Biochemist: The target is an OsmC family protein from Myxococcota, possibly just one domain of it, and the binder is a 75-residue minibinder.
Target sequence: MPAPFPHQYSATISRTFSSRARVEAPPRAPLHGGPSSEFDGDAASWSPEHLMLSSLGTCMLTTFEAFAARDEIEIASWNATVNGTVERTPEGLMFTSIVLCIEMAISGKVQNVERTLEDAKEYCLILNSLRVPVVIETQISTPAGLLELASMADGSGDLDRDQPLAS
Starting binder, our first current lead: PSPAEQQRSLREFLELADEFLAWMEENGYPTRKMRRVRRFVARNPSLARRALNEMKALVLAAKNPEEIREVIDRL

Co-folded model of the target and the binder:
């Protein structure tokens, strides 16, 4: 049972030697942040850009999981890449586009997945908190997709295409 | 996906497919079509990532007796 709203969260950011931004939110392990390499930072640091994109990706996954449980969908794998573009605009530097690419493999009542995804998009609080346009692209793999590959391998509808492959 | 990514996906697919084939044999399922899928994907590496993901979904489905029976019967 989720706790009643409002929920409150906090994080502490402190300056470190070498201009890093140490991010703390106990009991979680600290993060070492800093400017991105595009802004003359250390390429290994968690930049504000990477942290923001990561929060969106994480939120979409956890929200999808909650609705997947309701919809009797099991998740075999989830790989998401979040790509953002930062531009100079008349209002300043900002993200002008974000593309969230989700690749998932699922089983169970997979016919429910589009409803599951629609609800995840509606209830993803990070997505709802962003002004920047976010395009969400999904690739959904199911056990039925393997049946399609089997049909392609059998040459369904074209027996001549089912010739043994020559070495 | 890059050729390197295709080859990684292909290796993972082949390993998972071989594990599933062994499981099918232990449980008395015919394996002819799955072996053809394996060969087909090996000859078409651009399909490897898709095939790997679909294989992961199938392996997960195998943990549910009603779900796996339905899928295997259709293979």
């Amino acid at each position: 049972m989720p706790a009643p709203f409002p929920h409150q969260y906090s994080a502490t950011i402190s300056r470190t030697f070498s201009s890093r931004a140490r991010v703390e939110a106990p009991p979680r392990a600290p993060l070492h942040g800093g400017p991105s390499s595009e802004f003359d930072g250390d390429a290994a640091s968690w930049s504000p850009e990477h942290l923001m994109l990561s929060s969106l990706g994480t939120c979409m996954l956890t929200t999808f999981e909650a609705f997947a449980a309701r919809d009797e969908i099991e998740i075999a794998s989830w790989n998401a890449t979040v790509n953002g573009t930062v531009e100079r605009t008349p209002e300043g530097l900002m993200f002008t586009s974000i593309v969230l690419c989700i690749e998932m493999a699922i089983s169970g009542k997979v016919q429910n997945v589009e409803r599951t995804l629609e609800d995840a998009k509606e209830y993803c609080l990070i997505l709802n908190s962003l002004r920047v346009p976010v395009v969400i692209e999904t690739q959904i793999s199911t056990p039925a997709g393997l049946l399609e590959l089997a049909s392609m391998a059998d040459g369904s509808g074209d027996l001549d295409r089912d010739q043994p492959l020559a070495s | 996906p890059s050729p390197a990514e295709q080859q990684r996906s292909l290796r993972e697919f082949l390993e998972l497919a071989d594990e599933f084939l062994a499981w099918m044999e232990e449980n008395g399922y015919p394996t002819r079509k799955m072996r053809r899928v394996r060969r087909f994907v090996a000859r078409n590496p651009s399909l490897a990532r898709r095939a790997l993901n679909e294989m992961k979904a199938l392996v997960l489905a195998a943990k549910n007796p009603e779900e796996i029976r339905e899928v295997i019967d259709r293979l």
Everything said here about structure or binding comes from computation; none of it has been measured. The first mutant is F40N/R43V. In the lead, the binder's F40 packs against the target's M152 and A153, while R43 has no steady contact. What happens?

Structural biologist: It comes out behind in the prediction, so the lead stays. N40 now hydrogen-bonds through its side chain to the backbone of the target's L149, but the contacts with M152 and A153 are gone. Asparagine is smaller and polar, so it probably can't replace the apolar surface of the phenylalanine ring.

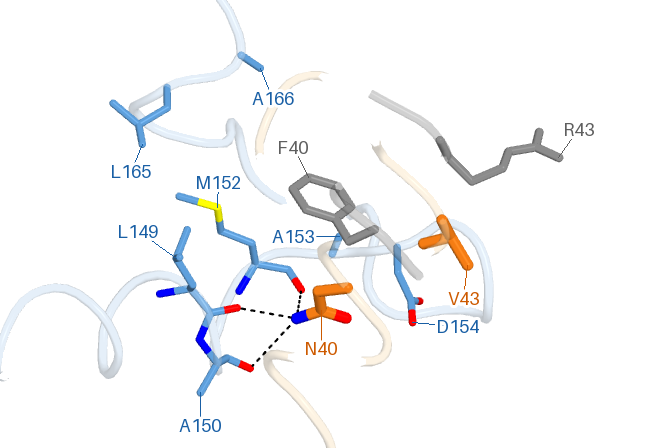
F40N/R43V, with the old side chains in gray, the new ones in orange and target residues including L149, M152 and A153 in blue. These views use one predicted model apiece and draw its polar contacts as dashes; the text counts only contacts that most of the models share.

Biochemist: Next is V37K/E67N. V37 sits in helix 2 against the target's L149 and A150. E67, in helix 4, packs on G108 and hydrogen-bonds to its backbone.

Structural biologist: Predicted affinity is far lower, and the lead is unchanged. The model gives no trustworthy placement for the mutant, so there are no new contacts to read. A charged lysine facing leucine and alanine is a plausible cost, but E67 changed too, and the two effects can't be separated.

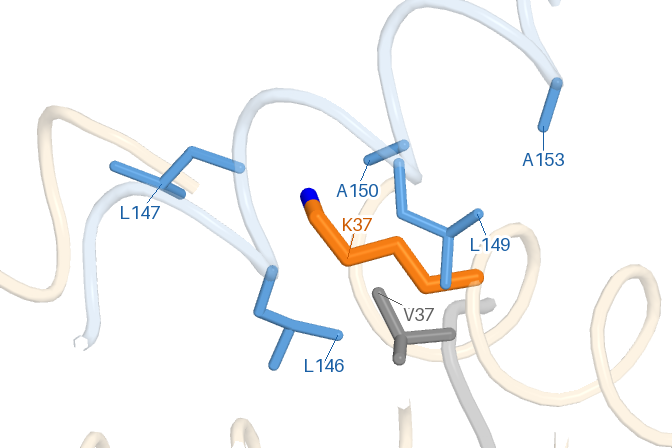
V37K, shown with the target's L146, L147, L149, A150 and A153.

Biochemist: Then R50L/A61V, both in helix 3. R50 forms a salt bridge with the target's E148 and packs on L149. A61 makes only marginal contact with S107 and P143.

Structural biologist: This mutant is predicted to impair binding severely, and it is dropped. Its interface can't be modelled with confidence. Leucine has no charge to pair with E148, which may be much of the problem, though A61V could contribute.

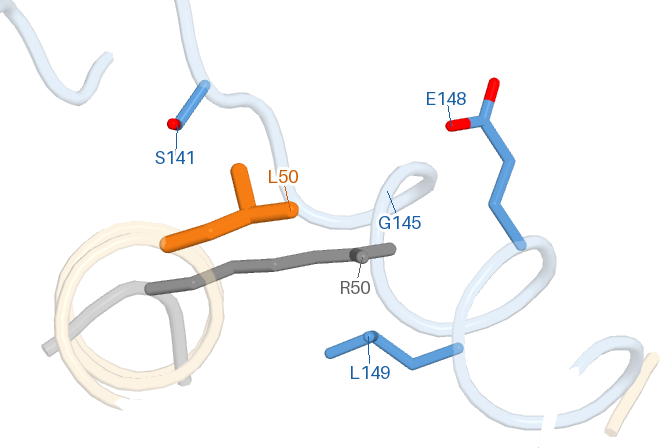
R50L, shown with the target's S141, G145, E148 and L149.

Biochemist: What about V37I/R43A? V37 still faces the target's L149 and A150, and R43 still touches nothing steadily.

Structural biologist: The prediction hardly moves, and the lead is kept. I37 holds its contact with A150 but loses L149, and the binder's E67 no longer packs on G108. Valine and isoleucine are both apolar and similar in shape, which probably explains the small effect.

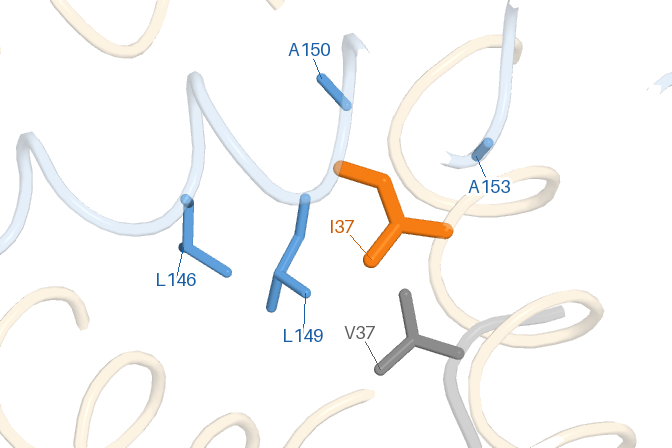
V37I, shown with the target's L146, L149, A150 and A153.

Biochemist: The same position again, in V37S/R50Q. The old residues are V37, on the target's L149 and A150, and R50, with its salt bridge to E148 and its packing on L149.

Structural biologist: The modelled interface deteriorates, and the lead stands. S37 gains a side-chain hydrogen bond to the backbone of L146, while Q50 only grazes Q139 and S141. Elsewhere, the binder's L58 loses L146 and R74 loses L147. Neutral glutamine can't form the salt bridge, a likely part of the loss, but serine's share is unknown.

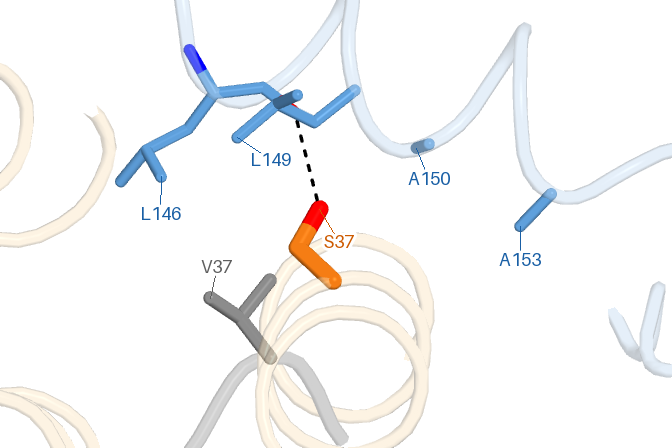
V37S, shown with the target's L146, L149, A150 and A153.

Biochemist: Now L58K/E67L. L58, in helix 3, packs on the target's P143 and L146. E67 has its packing and hydrogen bond at G108.

Structural biologist: Predicted affinity is lower, so nothing carries forward. No dependable contacts come out of the model. Lysine puts a charge where the target offers proline and leucine, a likely mismatch, but losing the glutamate may matter as well.

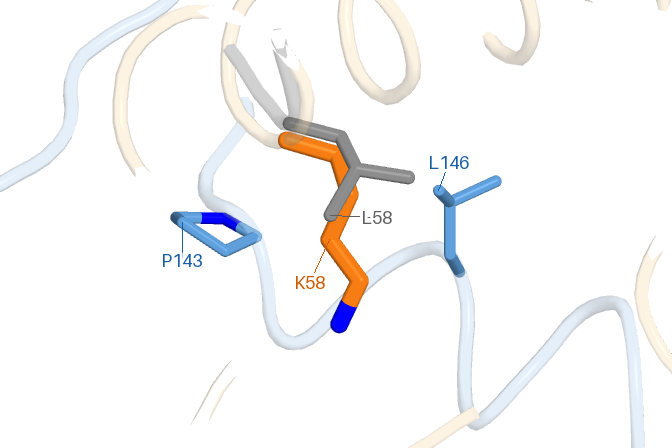
L58K, shown with the target's P143 and L146.

Biochemist: A57I/L75K comes next. A57 nestles against the target's A105, T142 and P143, and L75, near the binder's C-terminus, packs on L147.

Structural biologist: It falls far behind in the prediction, and the lead remains. The new side chains have no reliable position. Isoleucine is much bulkier than alanine and may not fit in the same space, though L75K could also be to blame.

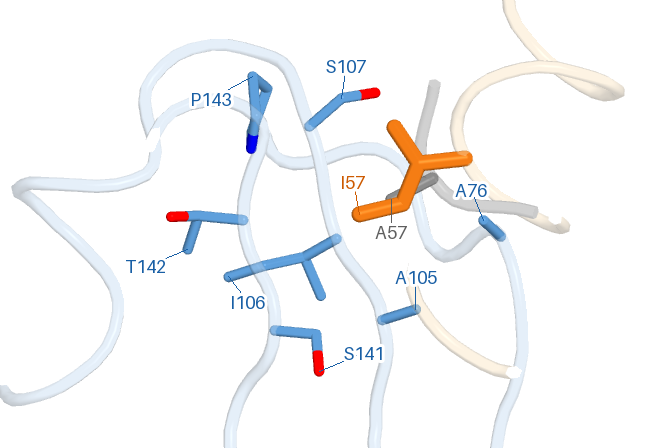
A57I, shown with target residues including A105, T142 and P143.

Biochemist: And A57E, paired with M34L? A57 has the same three neighbors, and M34 has no steady contact with the target.

Structural biologist: Again the modelled interface deteriorates badly, and the mutant is set aside. Its contacts can't be read with confidence. Glutamate is both larger than alanine and charged, which likely suits this spot poorly. M34L is a milder change, but it was not tested alone.

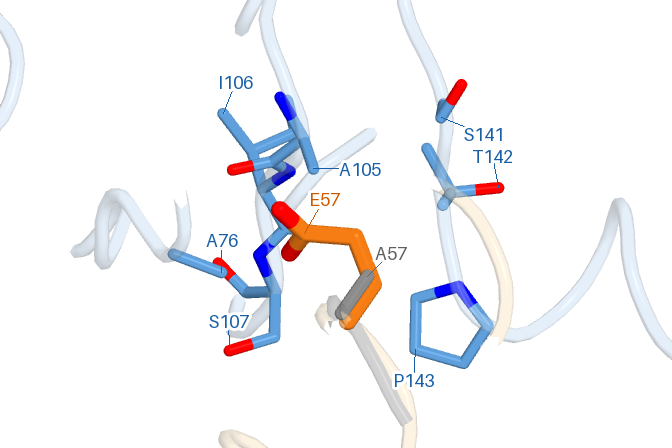
A57E, laid onto the earlier design's pose, with target residues including A105, T142 and P143.

Biochemist: R49V/A51Q stays in helix 3. R49 packs on the target's E103 and forms a salt bridge with it; A51 just brushes L149.

Structural biologist: The mutant is predicted to impair binding, and the lead is retained. The model doesn't settle on an interface. Valine can't pair with the negative charge of E103, so the lost salt bridge is a reasonable suspect, with A51Q as a possible contributor.

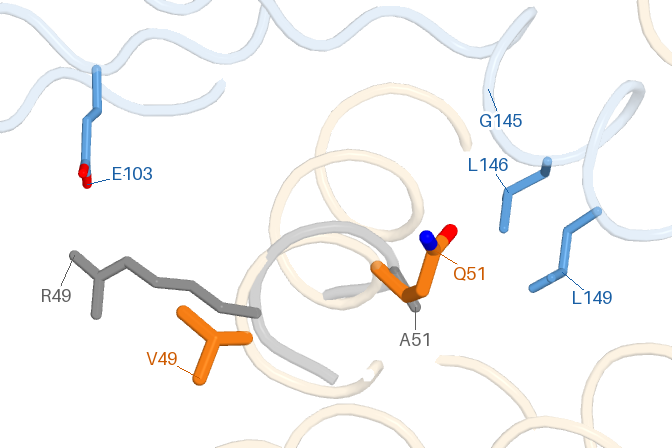
R49V/A51Q, shown with the target's E103, G145, L146 and L149.

Biochemist: Position 58 returns in L58A/P65S. L58 packs on the target's P143 and L146, and P65 sits in a loop without steady contact.

Structural biologist: This one comes out ahead in the prediction and becomes the current lead. A58 keeps L146 but gives up P143. The binder's V71 gains L147, while R50 loses its packing on L149, and E54 and M55 both lose L146. On balance contacts are lost, so they don't explain the gain, nor do they show which replacement brings it.

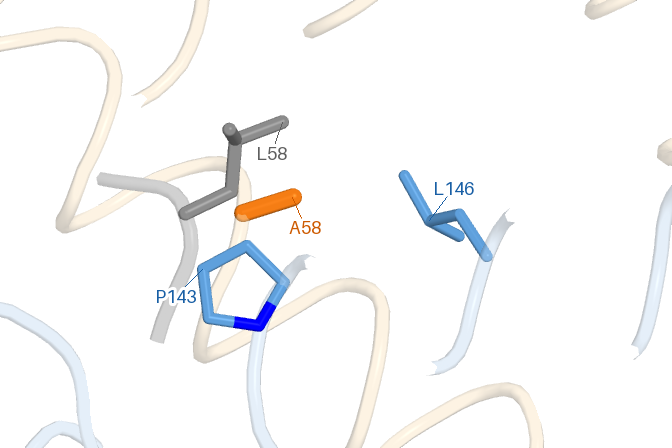
L58A, shown with the target's P143 and L146.

Biochemist: From that lead, A58R/E67V. A58 packs on the target's L146. E67 now packs on S107 and G108 and keeps its side-chain hydrogen bond to the backbone of G108.

Structural biologist: Predicted affinity drops sharply, and the lead holds. There is no reliable interface to describe. Arginine brings size and charge to a spot beside a leucine, a probable problem, but valine also removes the glutamate's hydrogen bond.

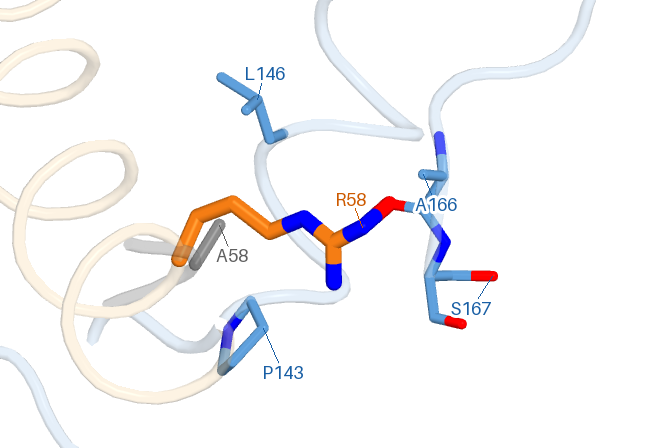
A58R, shown with the target's P143, L146, A166 and S167.

Biochemist: Next, A61H/R74L. A61 has only slight contact with the target's S107 and P143, and R74, in helix 4, packs on L147.

Structural biologist: It is predicted to bind far worse, and the lead stays. Yet H61 packs on P143, L74 reaches P143, A144 and L147, and the binder's E54 gains L149. Against that, E67 loses all its contacts with S107 and G108, including the hydrogen bond. That loss may outweigh the added packing, but the model doesn't say which replacement causes it.

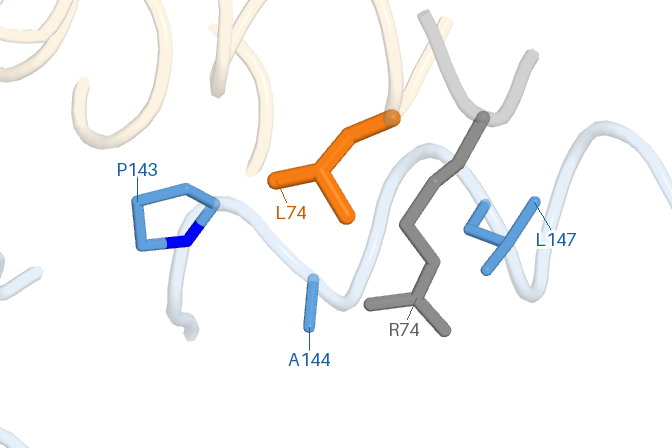
R74L, with the old binder laid onto the new pose and the target's P143, A144 and L147.

Biochemist: R32M/A58L puts leucine back at 58. In the current lead, R32 packs on the target's D160 and forms a salt bridge with it, and A58 packs on L146.

Structural biologist: The modelled interface deteriorates greatly, and the lead is unchanged. L58 packs on P143 and L146, R50 regains L149 and M55 regains L146. But M32 has no steady contact, R36 loses A153 and E67 loses S107. Uncharged methionine can't pair with D160, which may account for part of the drop; the return to leucine may account for some too.

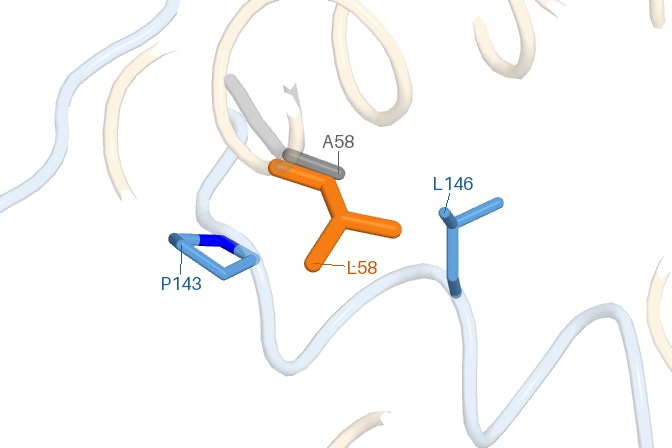
A58L, shown with the target's P143 and L146.

Biochemist: Now E19Q/R39L. E19, in helix 1, touches nothing steadily. R39 hydrogen-bonds through its side chain to the backbone of the target's L159.

Structural biologist: This mutant is predicted to improve binding and takes over as the current lead. L39 packs on L159 and L165, and the binder's R36 trades A153 for L159. An apolar side chain beside two leucines is a sensible match, and Q19 still makes no steady contact, though E19Q was not tested separately.

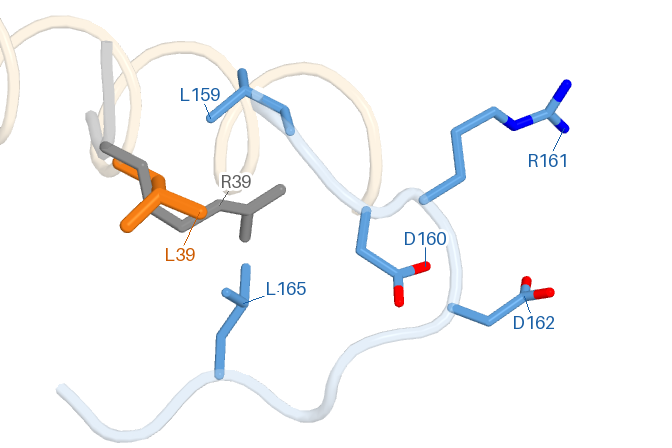
R39L, shown with the target's L159, D160, R161, D162 and L165.

Biochemist: On that background, R35Y/N53H. R35 packs on the target's L165, and N53 packs on E103 and hydrogen-bonds to it.

Structural biologist: It lands far behind in the prediction, so the lead is kept. With no dependable placement for either new side chain, the contacts offer no clear explanation.

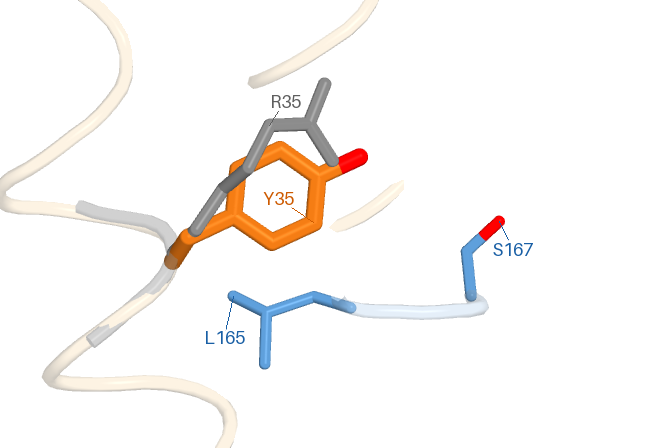
R35Y, laid onto the earlier design's pose, with the target's L165 and S167.

Biochemist: F40L/R50P revisits two positions. F40 now packs on the target's M152, A153, S156 and L159, and R50 has its salt bridge with E148.

Structural biologist: Predicted affinity is much lower, and the lead survives. The interface can't be modelled reliably. Proline can't pair with E148 and tends to disrupt helices, a likely handicap in helix 3. How much the smaller, non-aromatic leucine adds is unclear.

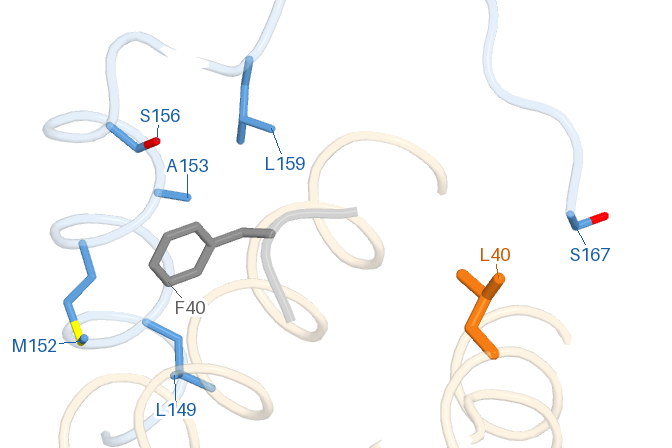
F40L, laid onto the earlier design's pose, with target residues including M152, A153, S156 and L159.

Biochemist: Then E54I/L60A, both in helix 3. E54 packs on the target's G145 and L149, and L60 on E74 and A76.

Structural biologist: The mutant comes out ahead in the prediction and is the new current lead. I54 packs on G145, L146 and L149, while A60 only skims E74, A76 and S107. The binder's M34 gains L146, A51 gains L149 and V71 gains A144; L39 loses L159, and N53 loses its hydrogen bond to E103. Apolar isoleucine probably suits these neighbors better than charged glutamate, but L60A may also help.

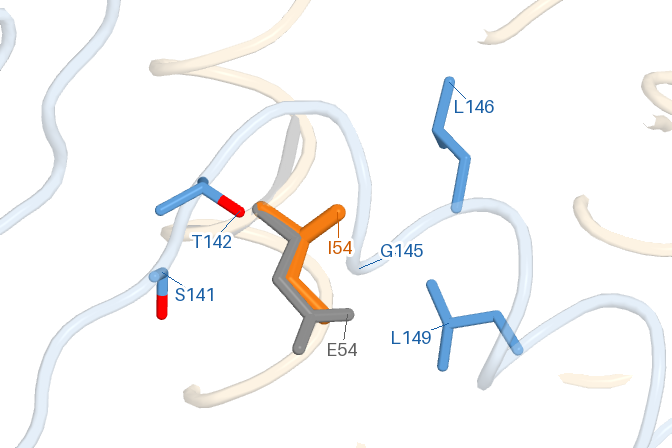
E54I, shown with the target's S141, T142, G145, L146 and L149.

Biochemist: So which design finishes on top?

Structural biologist: That last mutant. It carries E19Q, R39L, E54I, L58A, L60A and P65S, its modelled interface is confident, and its predicted binding is far better than the starting design's.
Final binder: PSPAEQQRSLREFLELADQFLAWMEENGYPTRKMRRVRLFVARNPSLARRALNIMKAAVAAAKNSEEIREVIDRL

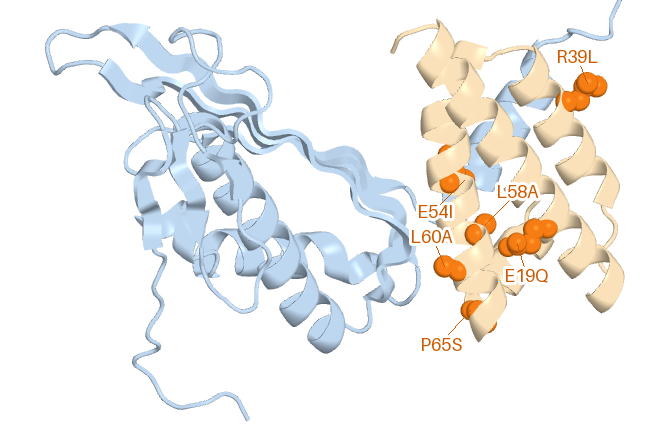
The whole final complex, with the target in pale blue, the binder in pale orange and the side chains that differ from the start as orange spheres.

Biochemist: What does this target want from a binder?

Structural biologist: The predictions favor an apolar center with charged partners around it. The target's L146, L147, L149 and A150 meet the binder's V37, I54, A58 and V71. Position 37 wants a branched apolar side chain: isoleucine is about as good as valine, while the mutants with lysine or serine lose. Position 54 appears to favor isoleucine over glutamate.

Size matters too. Position 57 is best left as alanine, since the mutants with isoleucine and glutamate both fall far behind. Position 58 also seems to prefer alanine: the mutants with lysine, arginine or a restored leucine all lose. F40 should stay aromatic, facing M152, A153 and S156, and leucine looks useful at 39.

For charge, keep R49 opposite E103 and R50 opposite E148. Every mutant that replaces either one scores worse. Keep E67 as well, for its hydrogen bond to the backbone of G108; asparagine, leucine and valine there all appear in losing mutants.

Avoid charge at 37, 57 and 58, bulk at 57, and changes that cost the arginines their acidic partners. One doubt covers all of this: every mutant paired two replacements, so these are leanings, and single replacements would be the way to test them.